Substitutions in a minibinder against a DUF7831 domain-containing protein

Target, a DUF7831 domain-containing protein: MPIIHQFDITRDDLHKNRGVLYVFGDNLTNNGLGGQAKEMRGEPNAVGIPTKKRPSMEEGSFFSDADFDAVVPLMSARFDRLIRHLEKGGIVVIPAAGLGTQRAELAKRAPKINAFLTDQLIRLFDRFPARIS

Starting binder: SLEDKRTQLAFKIYLLPVFSSYYSAGKIPSREEFEAHVAKFPMEGLSESLIKKLMDLAEDLFSQYQEVIRAEQ

All structures and effects on binding described here are computed, not measured.

(1) The starting binder is the first template, the best design so far. In its first helix, Lys5 to Glu, Leu9 to Val and Ile13 to Pro are made together. Lys5 forms a salt bridge with target Asp126, Leu9 rests against target Leu121, Ile122 and Phe125, and Ile13 grazes target Thr118 and Leu121. The design is predicted to bind much more weakly and cannot be placed reliably on the target. Charge repulsion, a shorter hydrophobic side chain and a proline within the helix could each contribute.

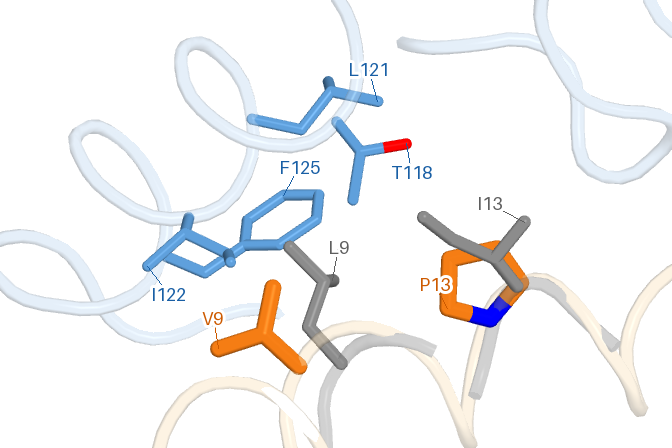
Leu9 to Val and Ile13 to Pro overlaid on the template pose, with old side chains in gray, new ones in orange, and target Thr118, Leu121, Ile122 and Phe125 in blue. Only one of the repeated predictions is pictured each time, with dashes for its possible hydrogen bonds; the text counts only contacts that most of the models share.

(2) Glu32 to Lys reverses a charge in the binder's second helix, at a position with no persistent target contact. The calculation strongly disfavors it and yields no dependable complex. Interface contacts do not explain the result, although an effect on the binder's own fold is possible.

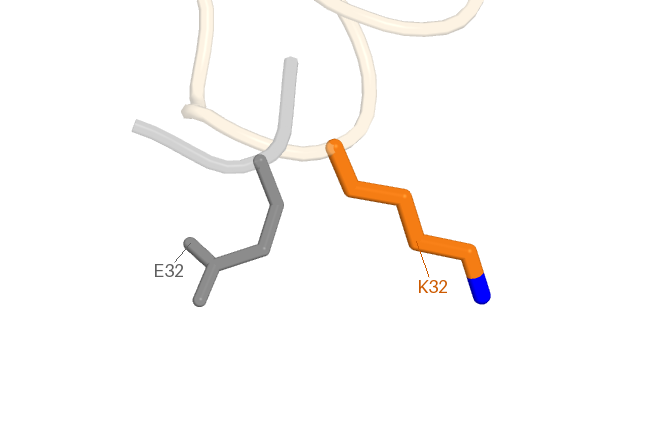
Glu32 to Lys, with no target residue near enough to be drawn.

(3) Lys12 to Asn in the first helix accompanies Gln64 to Arg and Glu67 to Arg in the third. Lys12 hydrogen-bonds to target His5 and touches target Phe125. Gln64 lies against target Arg131 and Ile132, hydrogen-bonding to the latter's backbone, and Glu67 forms a salt bridge with that arginine. Predicted binding is much weaker, and the binding mode is uncertain. Two new positive charges near target Arg131 may turn attraction into repulsion, though Asn12 could also play a part.

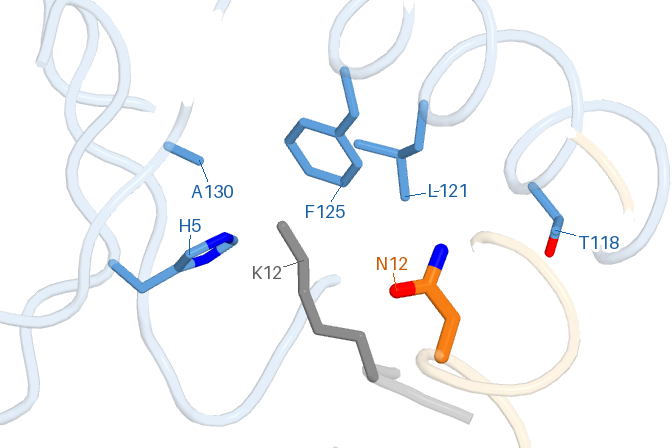
Lys12 to Asn overlaid on the template pose, near target His5, Phe125 and Ala130.

(4) This design combines Leu16 to Trp and Phe19 to Leu, both in the first helix, with Gln64 to Arg. Leu16 contacts target His5 and Ile132, Phe19 meets target Phe7, and Gln64 engages target Arg131 and Ile132. The combination is strongly disfavored by the calculation. No reliable complex emerges, perhaps because enlarging one hydrophobic side chain and shrinking its neighbor spoils their fit, or because Arg64 repels target Arg131.

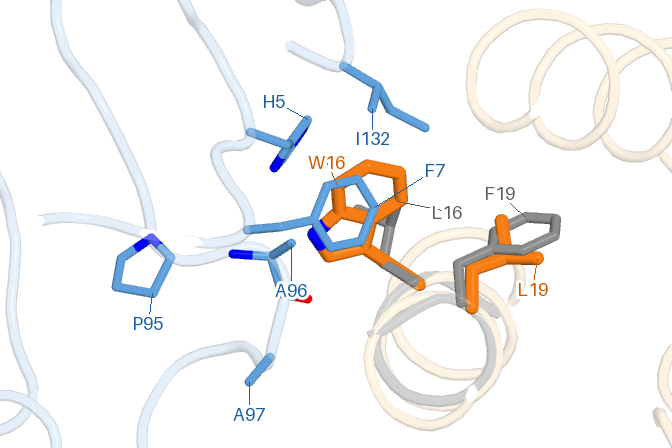
Leu16 to Trp and Phe19 to Leu overlaid on the template pose, near target His5, Phe7 and Ile132.

(5) Leu61 to Phe alters a third-helix residue that sits against target Ile132. This single substitution is predicted to weaken binding greatly, leaving the binder's placement unresolved. Both residues are hydrophobic, so the larger, flat ring probably fits poorly in the space leucine occupies.

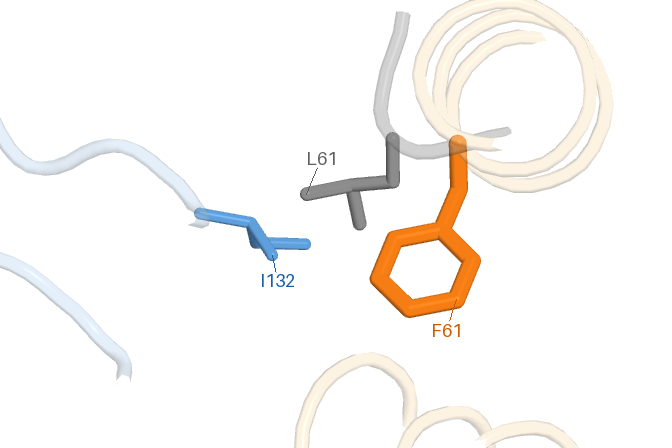
Leu61 to Phe beside target Ile132.

(6) Arg6 to Ala and Ile13 to Leu in the first helix join Val68 to His in the third. Arg6 forms a salt bridge with target Asp119 and lies along target Ile122, Ile13 grazes target Thr118 and Leu121, and Val68 contacts target Ile132 and Ser133. The design is predicted to bind more weakly. His68 keeps valine's contacts and adds target Phe7 and a hydrogen bond to the backbone of target Ser133. However, Ala6 only brushes target Ile122, Leu13 scarcely reaches target Gly98, and binder Leu61 parts from target Ile132. The lost salt bridge and packing plausibly outweigh the gains.

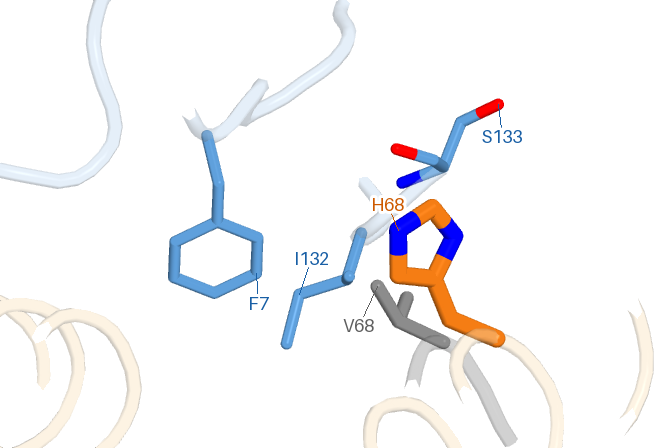
Val68 to His with target Phe7, Ile132 and Ser133.

(7) The substitutions are Leu16 to Phe, Phe19 to Arg and, in the third helix, Tyr65 to Phe. Leu16 touches target His5 and Ile132, while Phe19 and Tyr65 both lean on target Phe7. Much weaker binding is predicted, without a well-defined complex. A charge in this largely nonpolar patch and added bulk at position 16 are possible causes, but neither is tested separately here.

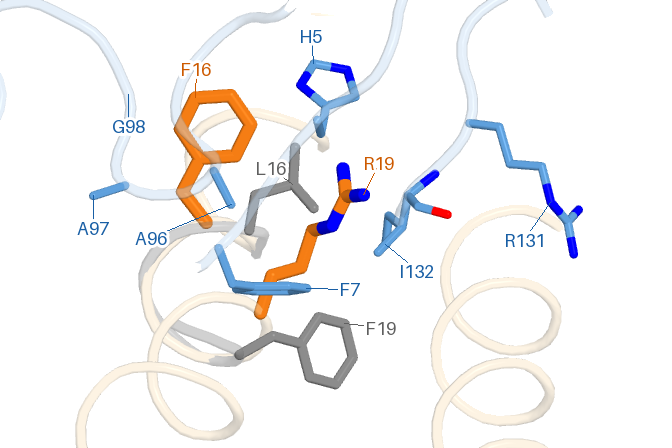
Leu16 to Phe and Phe19 to Arg overlaid on the template pose, near target His5, Phe7 and Ile132.

(8) Phe19 to Tyr adds a hydroxyl to a binder ring that contacts target Phe7. The design is strongly disfavored by the calculation, which finds no trustworthy bound arrangement. The hydroxyl may lack room, or may be buried without a hydrogen-bond partner.

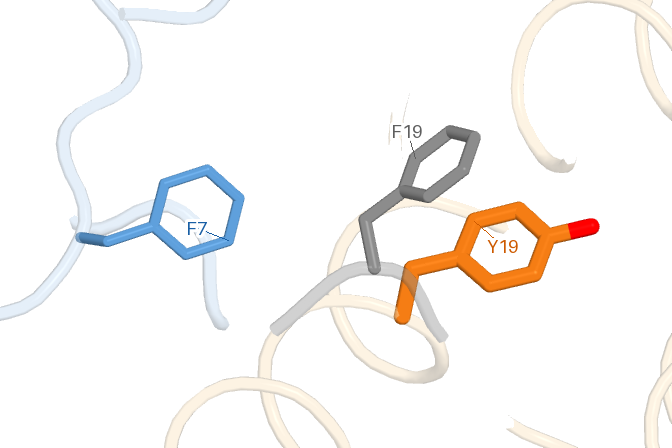
Phe19 to Tyr beside target Phe7.

(9) Arg6 to Tyr, Ile13 to Lys and Leu61 to Glu are introduced together. Arg6 engages target Asp119 and Ile122, Ile13 lightly touches target Thr118 and Leu121, and Leu61 rests on target Ile132. These changes are predicted to weaken binding sharply, and the new contacts cannot be assigned. Removing a salt bridge and putting a carboxylate beside target Ile132 are both likely costs, while the effect of Lys13 is unknown.

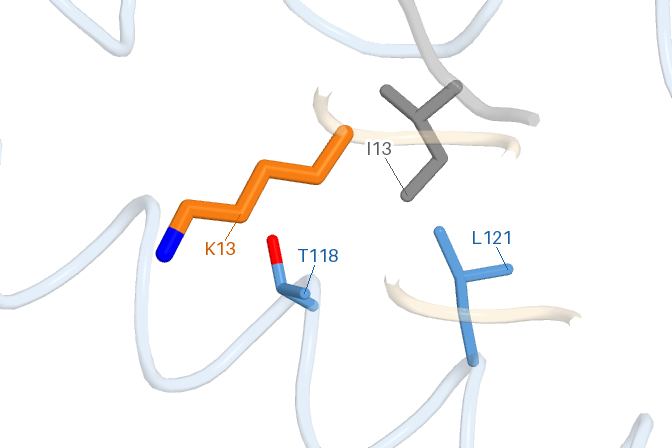
Ile13 to Lys overlaid on the template pose, near target Thr118 and Leu121.

(10) This design carries Lys12 to Arg, Phe19 to Val and Gln64 to Tyr. In the template, Lys12 contacts target His5 and Phe125, Phe19 contacts target Phe7, and Gln64 contacts target Arg131 and Ile132. The calculation disfavors the set by a wide margin and leaves its docking in doubt. Valine may be too short to replace the ring, and the other substitutions may disturb the hydrogen bonds to target His5 and Ile132.

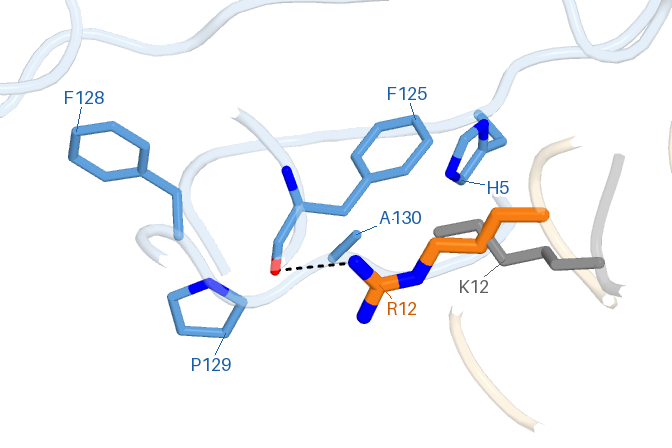
Lys12 to Arg near target His5, Phe125, Phe128 and Ala130.

(11) Ile13 to Glu places an acidic side chain in the first helix, where isoleucine grazes target Thr118 and Leu121. The design is predicted to bind much more tightly and becomes the template. Glu13 makes only marginal contact with target Leu121, and binder Leu9 loses its contact with target Ile122, so the contacts do not account for the gain. Glutamate may suit a partly exposed helical position better than the hydrophobic, beta-branched isoleucine. The earlier Pro, Leu and Lys variants all came with other changes and do not test this idea.

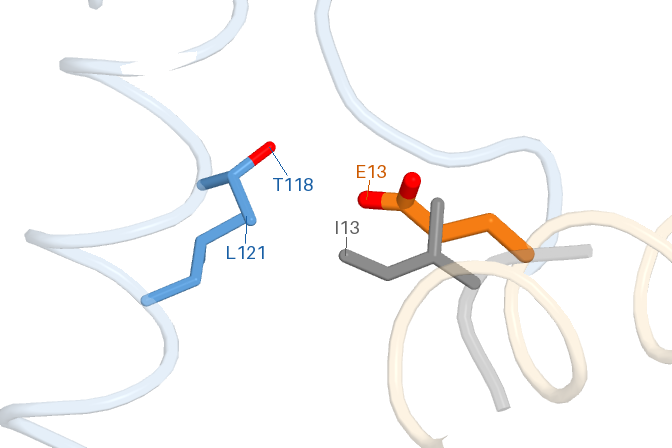
Ile13 to Glu with target Thr118 and Leu121.

(12) Phe34 to Leu changes a second-helix residue that has no lasting contact with the target. Predicted binding is essentially unchanged, and the substitution is not kept. Leu34 likewise stays out of the interface, suggesting that either hydrophobic residue serves here.

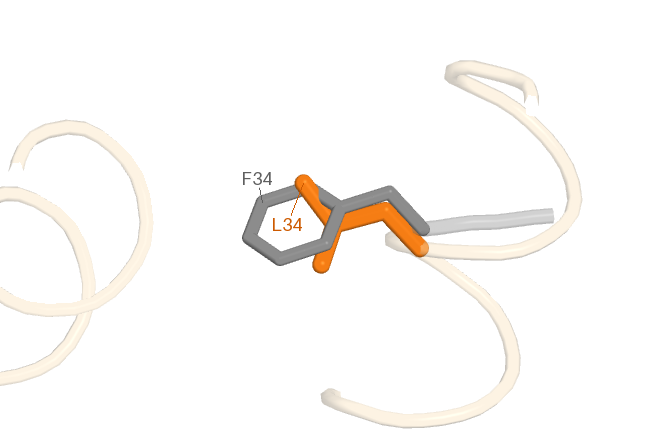
Phe34 to Leu, with no target residue near enough to be drawn.

(13) Thr7 to Val and Pro17 to Lys in the first helix are combined with Pro29 to Leu in a loop. Of the three, only Pro17 consistently touches the target, at Ala97. The design is favored by the calculation and becomes the template, with Glu13 retained. Lys17 hydrogen-bonds to the backbone of target Thr101, whereas Val7 and Leu29 make no steady contacts. Binder Leu9 regains target Ile122, binder Phe19 reaches target Ile132, and binder Ser20 trades contact with target Phe7 for a hydrogen bond to the backbone of target Ala97. Replacing a helical proline may seat the helix better, but the gain cannot be assigned to one substitution.

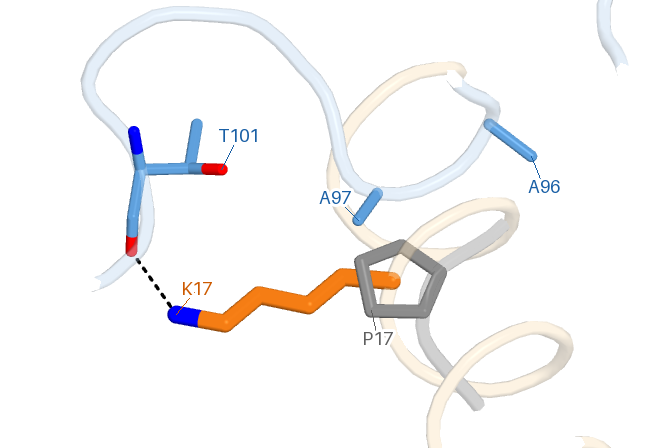
Pro17 to Lys with target Ala96, Ala97 and Thr101.

(14) Leu16 to Phe, Phe19 to Val and Val68 to Ala alter three binder residues that share target Ile132. Leu16 also touches target His5, Phe19 target Phe7, and Val68 target Phe7 and Ser133. Binding is predicted to be much weaker, and no credible complex is obtained. Smaller side chains at 19 and 68 may leave gaps, while the ring at 16 may crowd its neighbors.

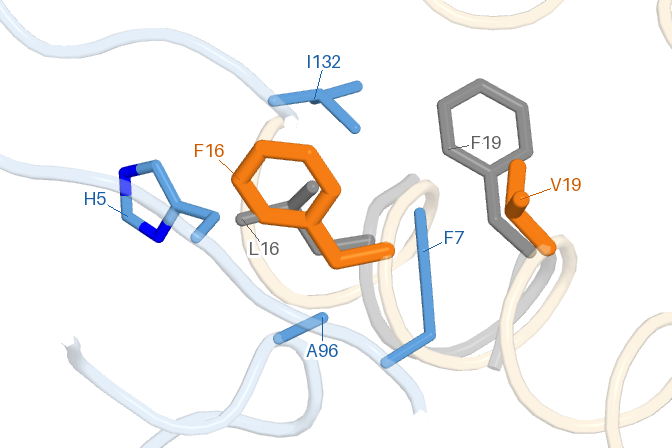
Leu16 to Phe and Phe19 to Val with target His5, Phe7, Ala96 and Ile132.

(15) Leu16 to Trp, now made alone, enlarges the binder residue lying against target His5 and Ile132. It is strongly disfavored by the calculation. Trp16 keeps both contacts, but binder Lys12 loses its hydrogen bond and packing with target His5, and binder Ser20 no longer rests against target Ala97. The bulky indole appears to be accommodated at the expense of the residues one helical turn to either side.

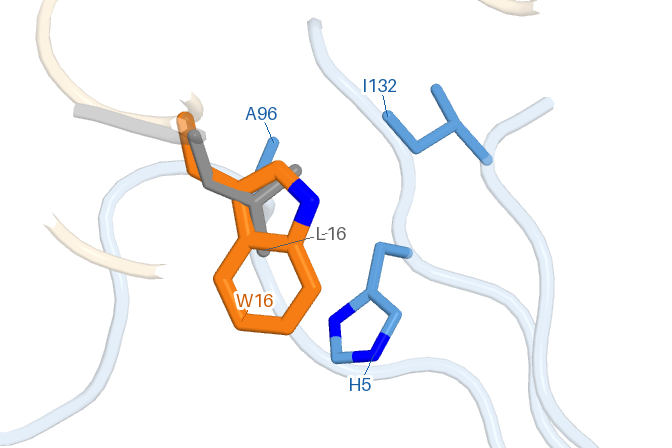
Leu16 to Trp with target His5, Ala96 and Ile132.

(16) Lys5 to His and Tyr23 to Leu, toward opposite ends of the first helix, accompany Gln64 to Val. Lys5 pairs with target Asp126 and touches target Ile122, Tyr23 covers target Phe7 and Asp8, and Gln64 engages target Arg131 and Ile132. The design is predicted to bind far more weakly, in an undetermined orientation. It probably gives up a salt bridge, aromatic packing and a hydrogen bond to the target backbone all at once.

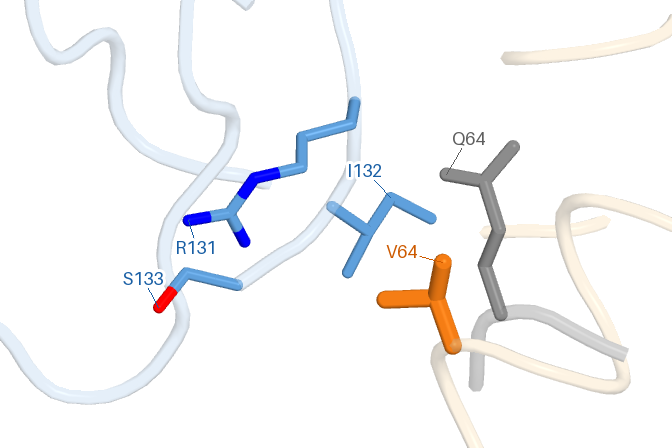
Gln64 to Val with target Arg131, Ile132 and Ser133.

(17) Leu16 to Gln, Lys17 to Arg and Tyr23 to Trp all fall in the first helix. Leu16 contacts target His5 and Ile132, Lys17 bonds to the backbone of target Thr101, and Tyr23 contacts target Phe7 and Asp8. Together the substitutions are predicted to weaken binding. Gln16 preserves leucine's contacts and adds hydrogen bonds to target His5 and the backbone of target Ala96. Arg17 lies against target Ala97 and Thr101 without lysine's hydrogen bond, Trp23 keeps only target Phe7, and binder Leu61 loses target Ile132. The new bonds may not repay these losses and the cost of burying a polar amide.

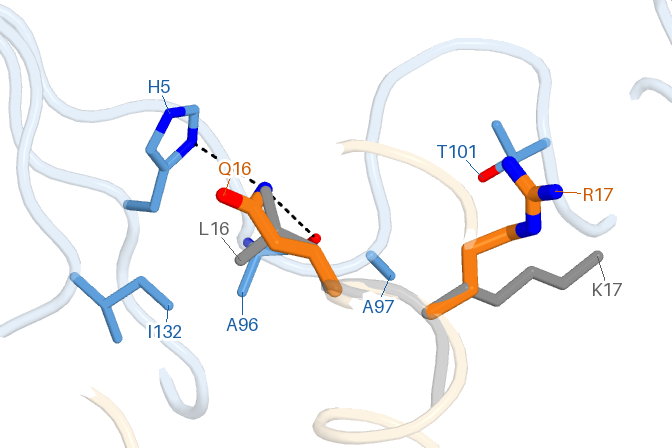
Leu16 to Gln and Lys17 to Arg with target His5, Ala96, Ala97, Thr101 and Ile132.

(18) Lys12 to Gln neutralizes a binder residue that both hydrogen-bonds to and lies against target His5. The calculation disfavors the change. Gln12 keeps the hydrogen bond but not the packing, which suggests that lysine's long aliphatic stem, and perhaps its charge, also matters.

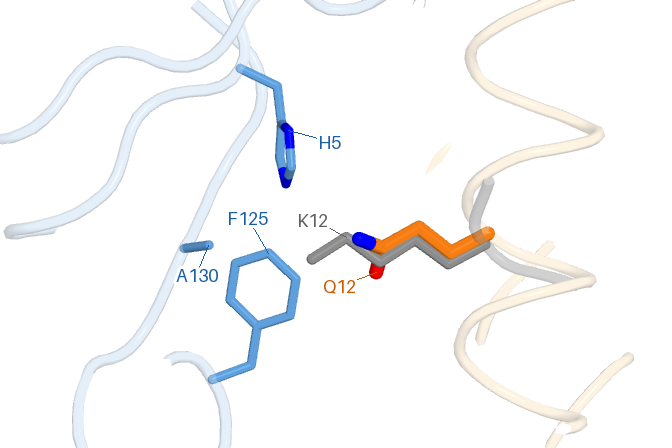
Lys12 to Gln with target His5, Phe125 and Ala130.

Design 13 is the best overall and is predicted to bind much more tightly than the starting binder, with a confidently modelled interface. It carries Thr7 to Val, Ile13 to Glu, Pro17 to Lys and Pro29 to Leu.

Final binder: SLEDKRVQLAFKEYLLKVFSSYYSAGKILSREEFEAHVAKFPMEGLSESLIKKLMDLAEDLFSQYQEVIRAEQ

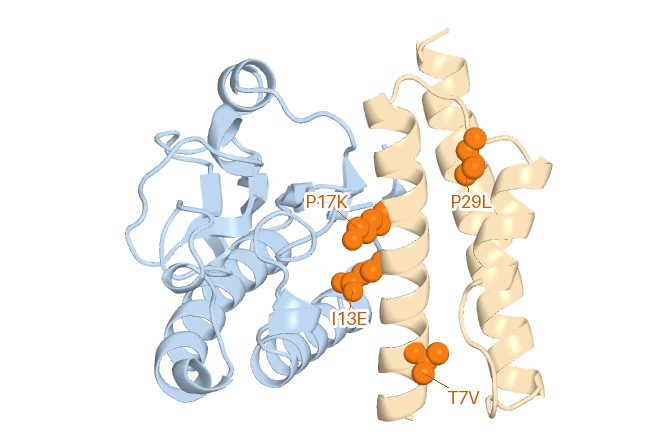
The final complex, with the target in pale blue, the binder in pale orange and the side chains that differ from the start as orange spheres.

The predictions favor a binder whose first and third helices fit closely around target His5, Phe7 and Ile132, using aliphatic Leu16, Leu61 and Val68 and aromatic Phe19, Tyr23 and Tyr65. Binder Leu9 covers a second nonpolar patch at target Leu121, Ile122 and Phe125, beside salt bridges from binder Lys5 and Arg6 to target Asp126 and Asp119. Hydrogen bonds run from binder Lys12 to target His5, and from binder Lys17, Ser20 and Gln64 to the target backbone. Support for many of these positions rests on modelled contacts and combined substitutions.

Single substitutions give the clearest guidance: the calculation favors glutamate over isoleucine at binder position 13, and disfavors tryptophan at 16, tyrosine at 19, phenylalanine at 61, glutamine at 12 and, away from the interface, lysine at 32. Overall, the predictions favor keeping the central hydrophobic side chains at their present size and avoiding new hydrogen bonds that come at the cost of established packing or salt bridges.